Scientist: The target is L-dopachrome isomerase from Gammaproteobacteria, with this sequence: MPYLNITTNQSVTDENALLKAASKTVASASGKPESYVMIRLNHNVAMSFAGSTDPAAILDYRSLGLPADRKAFSDALCTLIEQQIGVSGSRTYISMTDSERQNWGWDHSTF

The starting minibinder is: SREARIAELERELAATKERFWELYEAYEREVAENGDSPEAQRILREMDRQPAEMSRLTRAIRRLQ

Folding the sequences together gives this model.
Amino acid sequence: MPYLNITTNQSVTDENALLKAASKTVASASGKPESYVMIRLNHNVAMSFAGSTDPAAILDYRSLGLPADRKAFSDALCTLIEQQIGVSGSRTYISMTDSERQNWGWDHSTF
Amino acid sequence: SREARIAELERELAATKERFWELYEAYEREVAENGDSPEAQRILREMDRQPAEMSRLTRAIRRLQ
Repeated sequence: MPYLNITTNQSVTDENALLKAASKTVASASGKPESYVMIRLNHNVAMSFAGSTDPAAILDYRSLGLPADRKAFSDALCTLIEQQIGVSGSRTYISMTDSERQNWGWDHSTF
Repeated sequence: SREARIAELERELAATKERFWELYEAYEREVAENGDSPEAQRILREMDRQPAEMSRLTRAIRRLQ
């Protein structure tokens, strides 16, 4: 149940292309089936980072289990953002949250 | 009884959830070792049947409540 929430102050011209690329990146980098991946995109959001409104992004990743190699996962997500949005990894934060099965609701129940 | 039927459905739901997680972990292990192998695809197909069954059982329980 990987969930990635992408927020950026940049404009994303082809939202569908970004959503598709992000879904495949999360599945590949997490080793989880793409059929359980949810991607959310918020663009043109007012943001500052380090006192600047230059291009920036924050990624909120939540899943039932986190990748063993968090560094490789961060690299994959930063590469996605650089290629698809043009925001440098140096101005991209990634937060990773591990959830318990019972805290993941779906279809009127939990996992 | 109604309560007995609900309890039976809840046991089935719990078993289906556990089977889902066993398959999910097996899928992750297979992909880590062998990538998108024929075995990974077999596990994924069986794993994908579990959410539909979980959903069916949840709805059945809700109708009796």

Colleague: Every structure and binding outcome here comes from computation rather than experiment.

Scientist: The binder's D48 hydrogen-bonds to the target's Y36, and its P51 rests against target Y36 and W106. Should I prioritize D48L with P51V, both in helix 2?

Colleague: No, deprioritize it; predicted binding falls. The mutant has no reliable placement on the target. Leucine cannot keep the aspartate's hydrogen bond, which may contribute. The starting design remains the incumbent, our best so far.

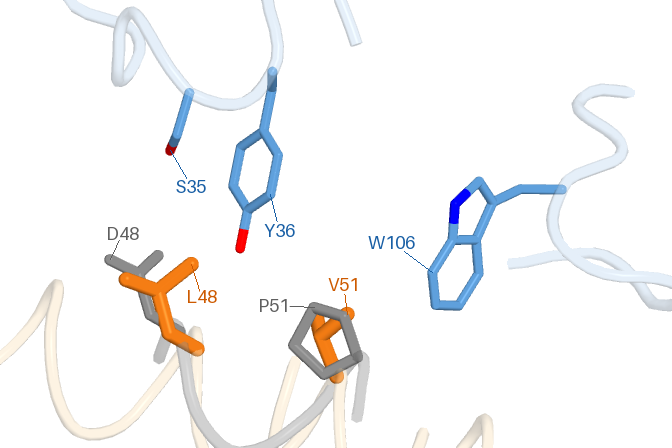
D48L and P51V near target Y36 and W106, with old side chains gray, new ones orange and target residues blue. Each close-up shows one of several predicted models, with close polar atoms joined by dashes; the discussion ignores those that don't recur across predictions.

Scientist: Binder E28, in helix 1, forms a salt bridge with target K32, while R62, in helix 2, touches target H108. Weaker or stronger with E28L and R62M?

Colleague: Neither, by prediction, so the incumbent stays. Leucine lies against target K32 and methionine against H108, with some polar contacts rearranging elsewhere. Neither binder charge seems essential.

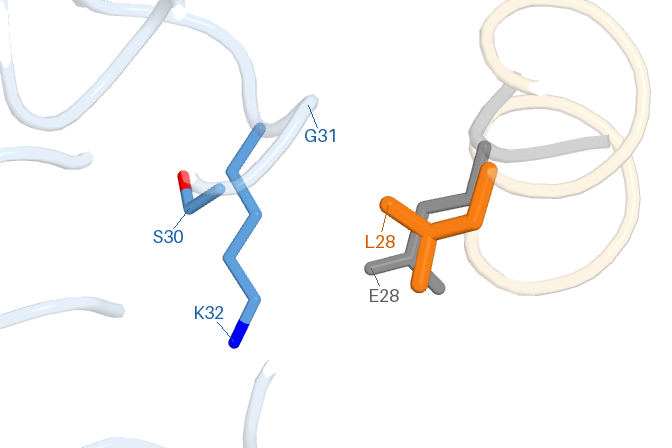
E28L beside target S30, G31 and K32.

Scientist: F20, in helix 1, nestles among target M1, Y36 and F111, and S55, in helix 2, hydrogen-bonds to target D107. What is the expected effect of F20R with S55T?

Colleague: It is expected to diminish binding, and no dependable pose emerges. Placing a charge among those largely nonpolar side chains is probably costly, though the threonine could also matter.

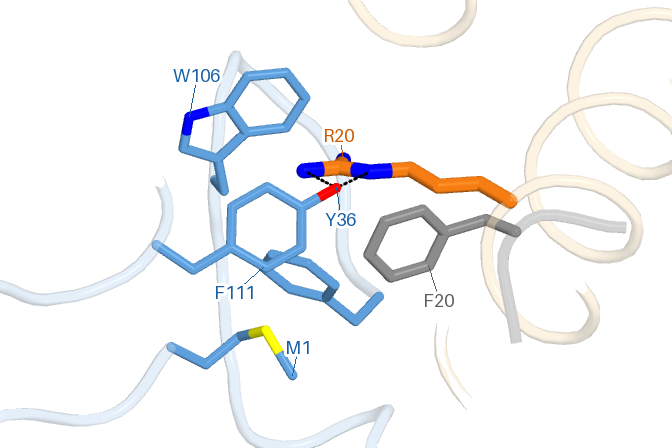
F20R among target M1, Y36, W106 and F111.

Scientist: K17, in helix 1, hydrogen-bonds to the target's S109 and T110 backbone. R59, in helix 2, pairs with target D107. Should I prioritize K17E with R59N?

Colleague: No, modelled binding falls. The glutamate only grazes target T110, and the asparagine finds no lasting partner. Losing polar links from both helices to this loop likely explains it.

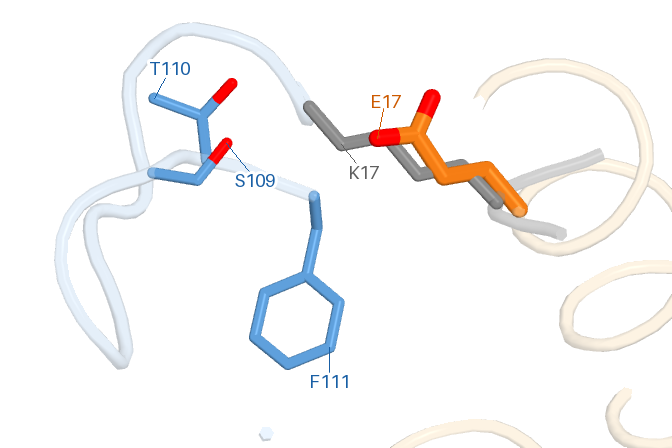
K17E beside target S109, T110 and F111.

Scientist: Binder E28 pairs with target K32, and M47, in helix 2, covers target P33 and Y36. Weaker or stronger with E28Q and M47F?

Colleague: Weaker, in the prediction. Phenylalanine keeps methionine's partners, glutamine just brushes target S30 through K32, and binder Y24 loses its hydrogen bond to the target's M1 backbone. Since an earlier mutant tolerates losing E28's charge, I suspect the rigid ring fits less well.

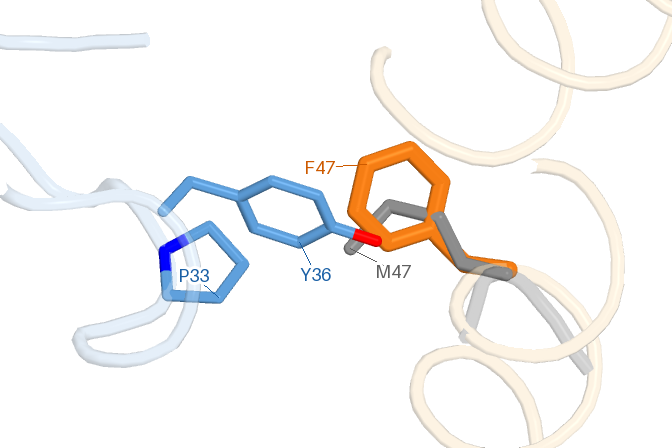
M47F next to target P33 and Y36.

Scientist: Binder F20 contacts target M1, Y36 and F111. One turn along, Y24 both touches and hydrogen-bonds to target M1 and K32. What should I expect from F20Y with Y24F?

Colleague: Expect diminished binding. The pose is too uncertain to read contacts from. One ring gains a hydroxyl in greasy surroundings and the other loses its hydrogen-bonding group, and either could hurt.

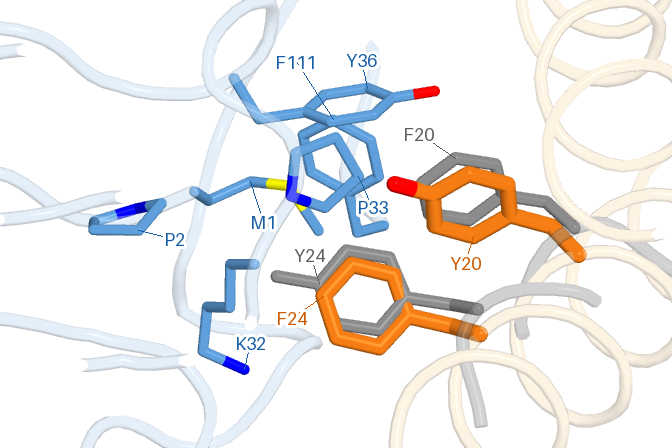
F20Y and Y24F with target M1, K32, Y36 and F111.

Scientist: Y27, in helix 1, leans on target K32 and P33, and binder S55 bonds to target D107. Is Y27L with S55Y worth prioritizing?

Colleague: No, predicted binding falls sharply, leaving no trustworthy placement. Leucine may cover the proline less well than a ring does, or tyrosine may be too large for the serine's spot.

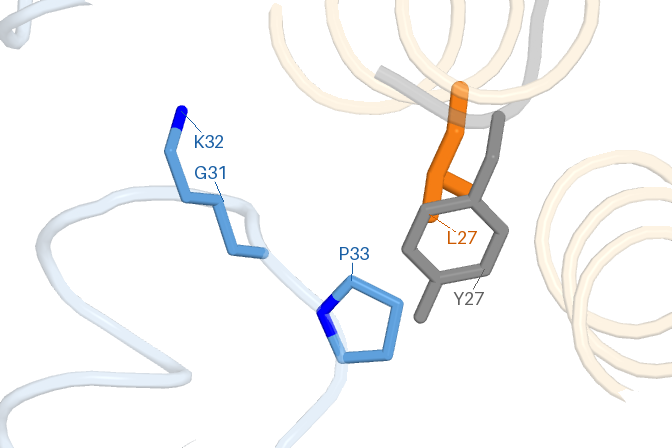
Y27L near target G31, K32 and P33.

Scientist: Binder K17 bonds to target S109 and T110, and binder Y24 to target M1 and K32. Weaker or stronger with K17Y and Y24V?

Colleague: Weaker, as modelled. The new tyrosine meets target F111, but valine hardly reaches K32, and helix 2 loses contacts with target W106 and H108. The added packing apparently cannot repay those losses and the missing hydrogen bonds.

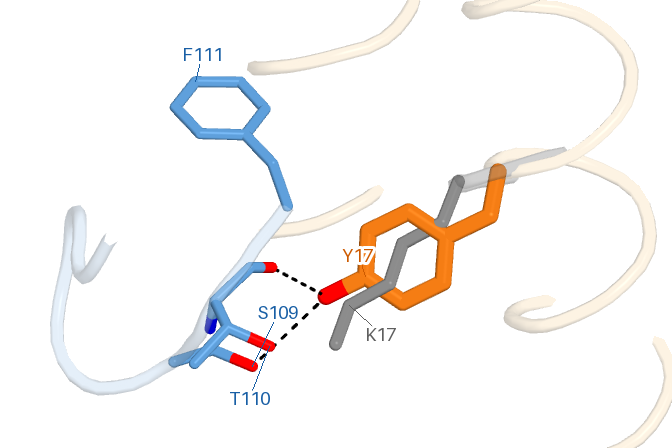
K17Y alongside target S109, T110 and F111.

Scientist: Binder Y24 sits against target M1 and K32, and binder Y27 against target K32 and P33. What is the expected effect of Y24R with Y27A?

Colleague: It is expected to reduce binding. Arginine bonds to the target's L64 backbone but brings its positive charge close to K32, while alanine makes no stable contact. Repulsion and lost packing are both plausible causes.

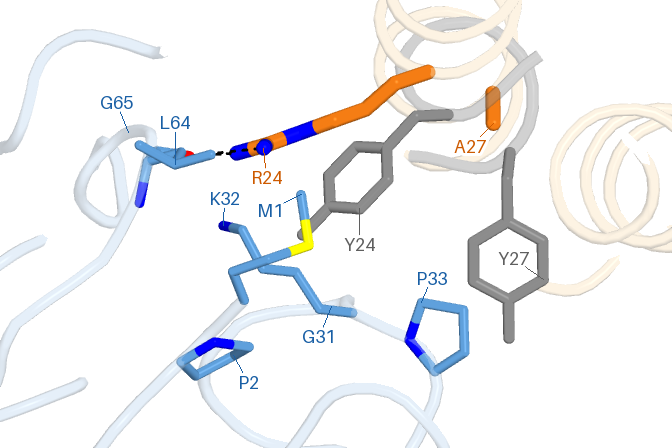
Y24R and Y27A with target M1, K32, P33 and L64.

Scientist: W21, in helix 1, touches target M1, L64, R101 and F111, and bonds to the F111 backbone. Binder Y24 holds target M1 and K32. Should I prioritize W21F with Y24E?

Colleague: Yes, prioritize it; predicted binding rises, and this mutant becomes the incumbent. Phenylalanine retains target L64, R101 and F111, and glutamate forms a salt bridge with K32. Several other polar contacts disappear, so charge pairing plus a smaller ring seems to outweigh them, though I cannot separate the two changes.

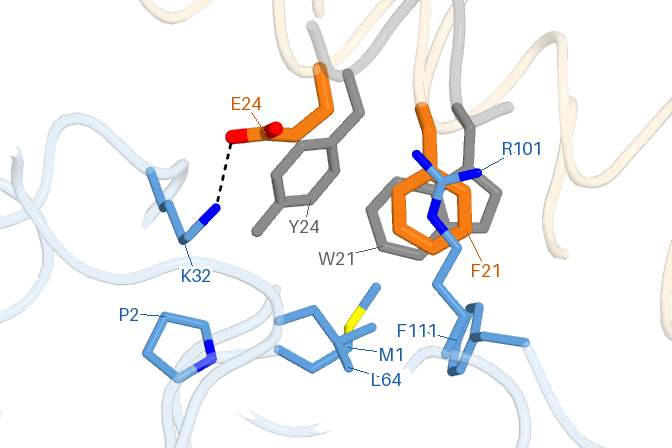
W21F and Y24E among target M1, K32, L64, R101 and F111.

Scientist: In that incumbent, E28 also pairs with target K32, and M54, in helix 2, touches target F111. Weaker or stronger with E28H and M54R?

Colleague: Far weaker, by prediction. Histidine skims target S30 and G31. Arginine contacts target W106 and S109 and bonds to the W106 backbone, but the binder's salt bridges from positions 28 and 59 are gone. A charge may be a poor substitute for nonpolar contact with target F111.

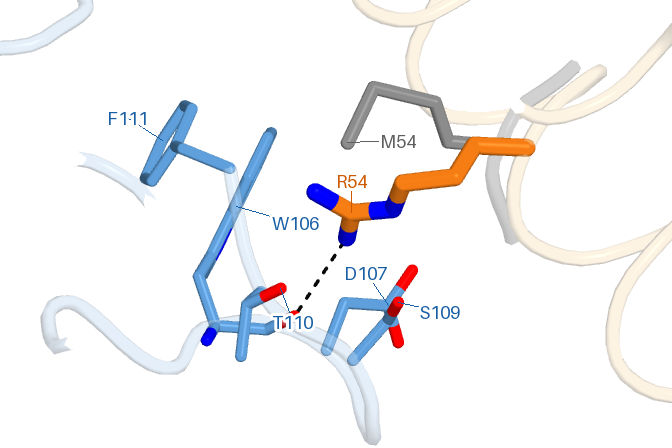
M54R near target W106, D107, S109 and F111.

Scientist: Binder F21 lies against target L64, R101 and F111, and binder E28 pairs with target K32. What should F21R with E28D do?

Colleague: It is expected to diminish binding. Aspartate preserves the bridge, but arginine touches only target R101, and binder E24 switches from target K32 to R101. Losing the ring's hydrophobic packing is a likely cost.

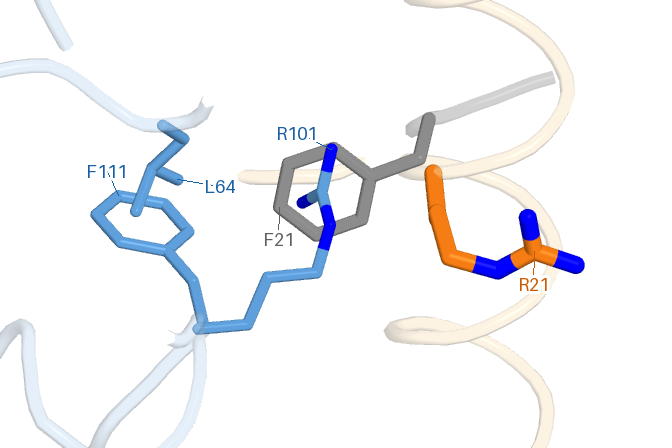
F21R beside target L64, R101 and F111.

Scientist: Binder M47 covers target P33 and Y36, and binder D48 bonds to that tyrosine. Should I prioritize M47L with D48L?

Colleague: No, computed binding drops steeply. Both leucines touch target Y36, and binder L47 keeps target P33 and adds a backbone hydrogen bond to Y36. Losing the aspartate may matter, but the contacts don't explain so large a drop.

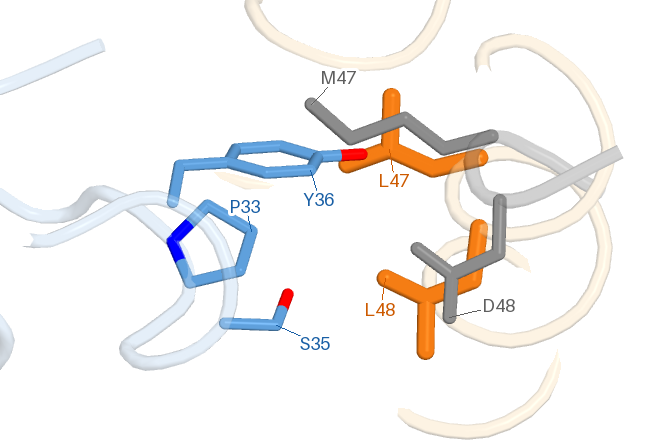
M47L and D48L with target P33, S35 and Y36.

Scientist: Binder P51 meets target Y36 and W106, and binder M54 meets target F111. Weaker or stronger with P51L and M54Y?

Colleague: Stronger, the prediction says, and both changes join the incumbent. Leucine reaches target M1, Y36, W106 and F111. Tyrosine lies along target W106 and S109 through F111, bonding to the backbones of W106 and T110. Together they probably fill the hydrophobic surface better while satisfying the loop's polar groups. Replacing proline may also steady the helix.

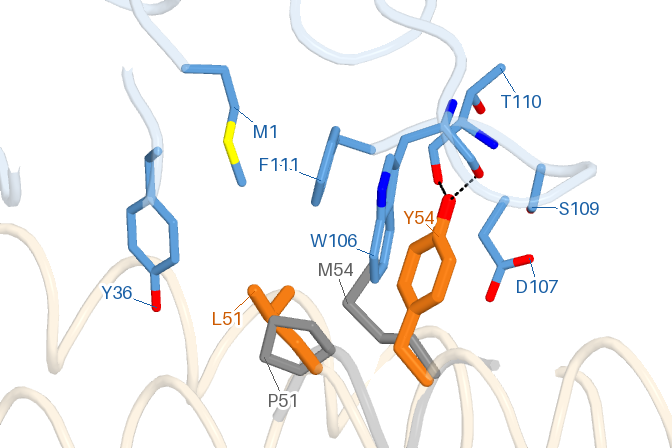
P51L and M54Y among target M1, Y36, W106, T110 and F111.

Scientist: T16, in helix 1, has no regular target partner, while L44, in helix 2, now touches target P33 and Y36. What is the expected effect of T16A with L44H?

Colleague: It is expected to enhance binding, so both are carried forward. Histidine keeps target P33 and hydrogen-bonds to S35. Binder Y27 also gains target G31, and binder Y54 bonds to the target's S109 backbone. A polar ring plausibly suits the serine's neighborhood, though alanine, still out of contact, could help by favoring the helix.

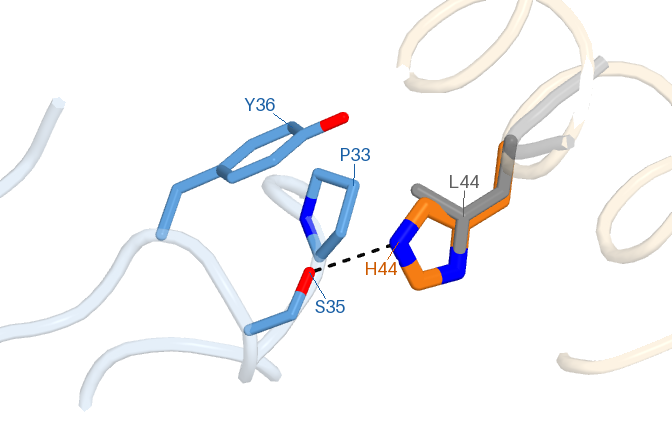
L44H next to target P33, S35 and Y36.

Scientist: Binder F20 now rests on target M1 and Y36, and binder S55 still bonds to target D107. Should I prioritize F20I with S55T?

Colleague: No, predicted binding falls a long way, with no convincing pose. Both new side chains branch close to the backbone, which helices tend to dislike, and the aromatic ring is lost. Either change could be responsible.

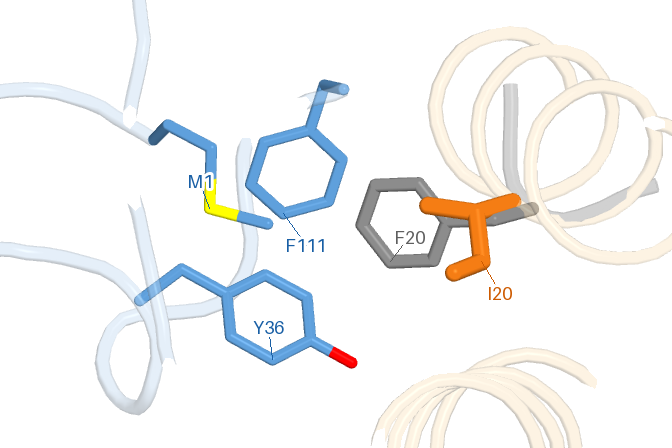
F20I laid onto the earlier design's pose, near target M1, Y36 and F111.

Scientist: Binder E24 pairs with target K32, and binder M47 sits on target P33 and Y36. Weaker or stronger with E24Y and M47W?

Colleague: Much weaker, as computed, and the binder cannot be placed with confidence. Restoring tyrosine removes the charge that pairs with the lysine, and tryptophan may overcrowd the methionine's space.

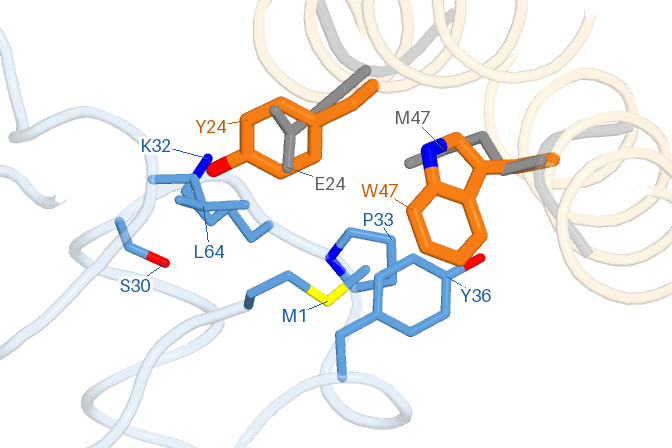
E24Y and M47W laid onto the earlier design's pose, near target M1, K32, P33 and Y36.

Scientist: Take that same bridge from binder E24 to target K32, and binder D48's bond to target Y36. What do you expect from E24W with D48F?

Colleague: I expect greatly diminished binding. Tryptophan spreads over target M1, K32 and Y36, phenylalanine scarcely meets Y36, and binder L51 loses target M1. Aromatic bulk seems a poor trade for these two polar interactions.

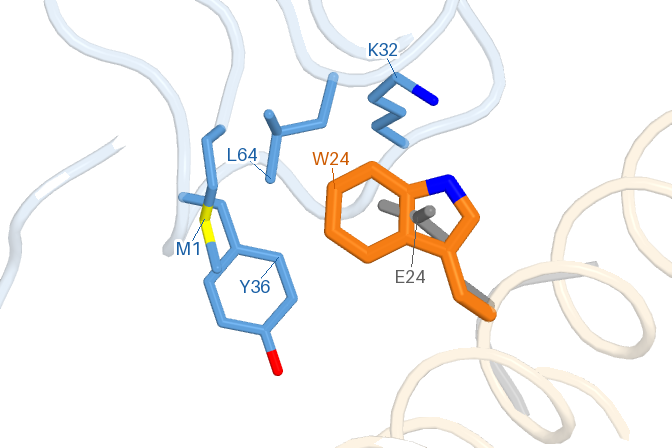
E24W among target M1, K32, Y36 and L64.

Scientist: Binder E28 now rests against target G31, and binder M47 against target P33 and Y36. Should I prioritize E28S with M47Q?

Colleague: No, modelled binding falls. Serine makes only glancing contact with target S30 and G31, and glutamine keeps Y36 but loses P33. A polar amide probably suits the proline less well than methionine does, although the serine may share the blame.

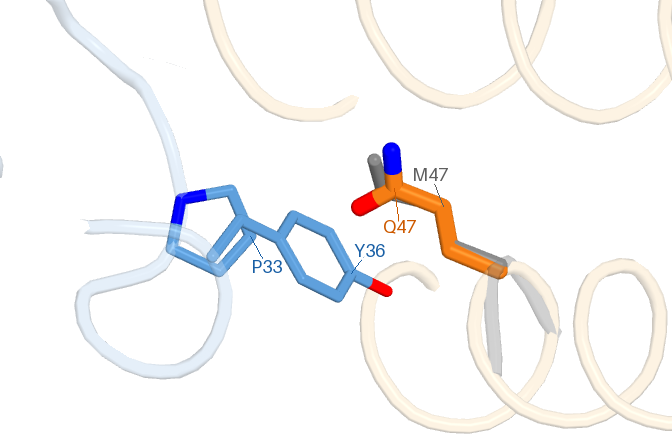
M47Q beside target P33 and Y36.

Scientist: Which design comes out best overall?

Colleague: The incumbent carrying T16A, W21F, Y24E, L44H, P51L and M54Y. It is predicted to bind far better than the start, with a confidently modelled interface. Its sequence is: SREARIAELERELAAAKERFFELEEAYEREVAENGDSPEAQRIHREMDRQLAEYSRLTRAIRRLQ

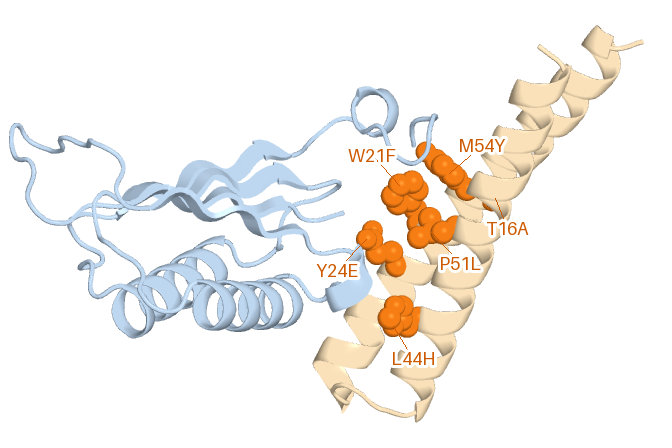
The whole final complex, with the target pale blue, the binder pale orange and side chains that differ from the start as orange spheres.

Scientist: So what does this target want from a binder?

Colleague: The predictions favor a hydrophobic center, with binder F20, F21 and L51 covering the target's M1, Y36, L64, W106 and F111. Binder Y27 and a flexible, nonpolar M47 cover target P33, and a tyrosine at 54 both packs against the target's W106 to F111 loop and bonds to its backbone.

Around that center they favor matched polar partners: binder E24 for target K32, H44 for target S35, D48 for target Y36, a small S55 for target D107 and K17 for the target's T110 backbone. The charges at binder positions 28 and 62 look dispensable, at least in the starting design.

They disfavor mutants with arginine at binder positions 20, 21, 24 or 54, a hydrophobic residue at 48, a smaller side chain at 27, or any of the tried replacements for F20, M47 or S55. Because the changes all come in pairs, each preference for a single position remains an inference.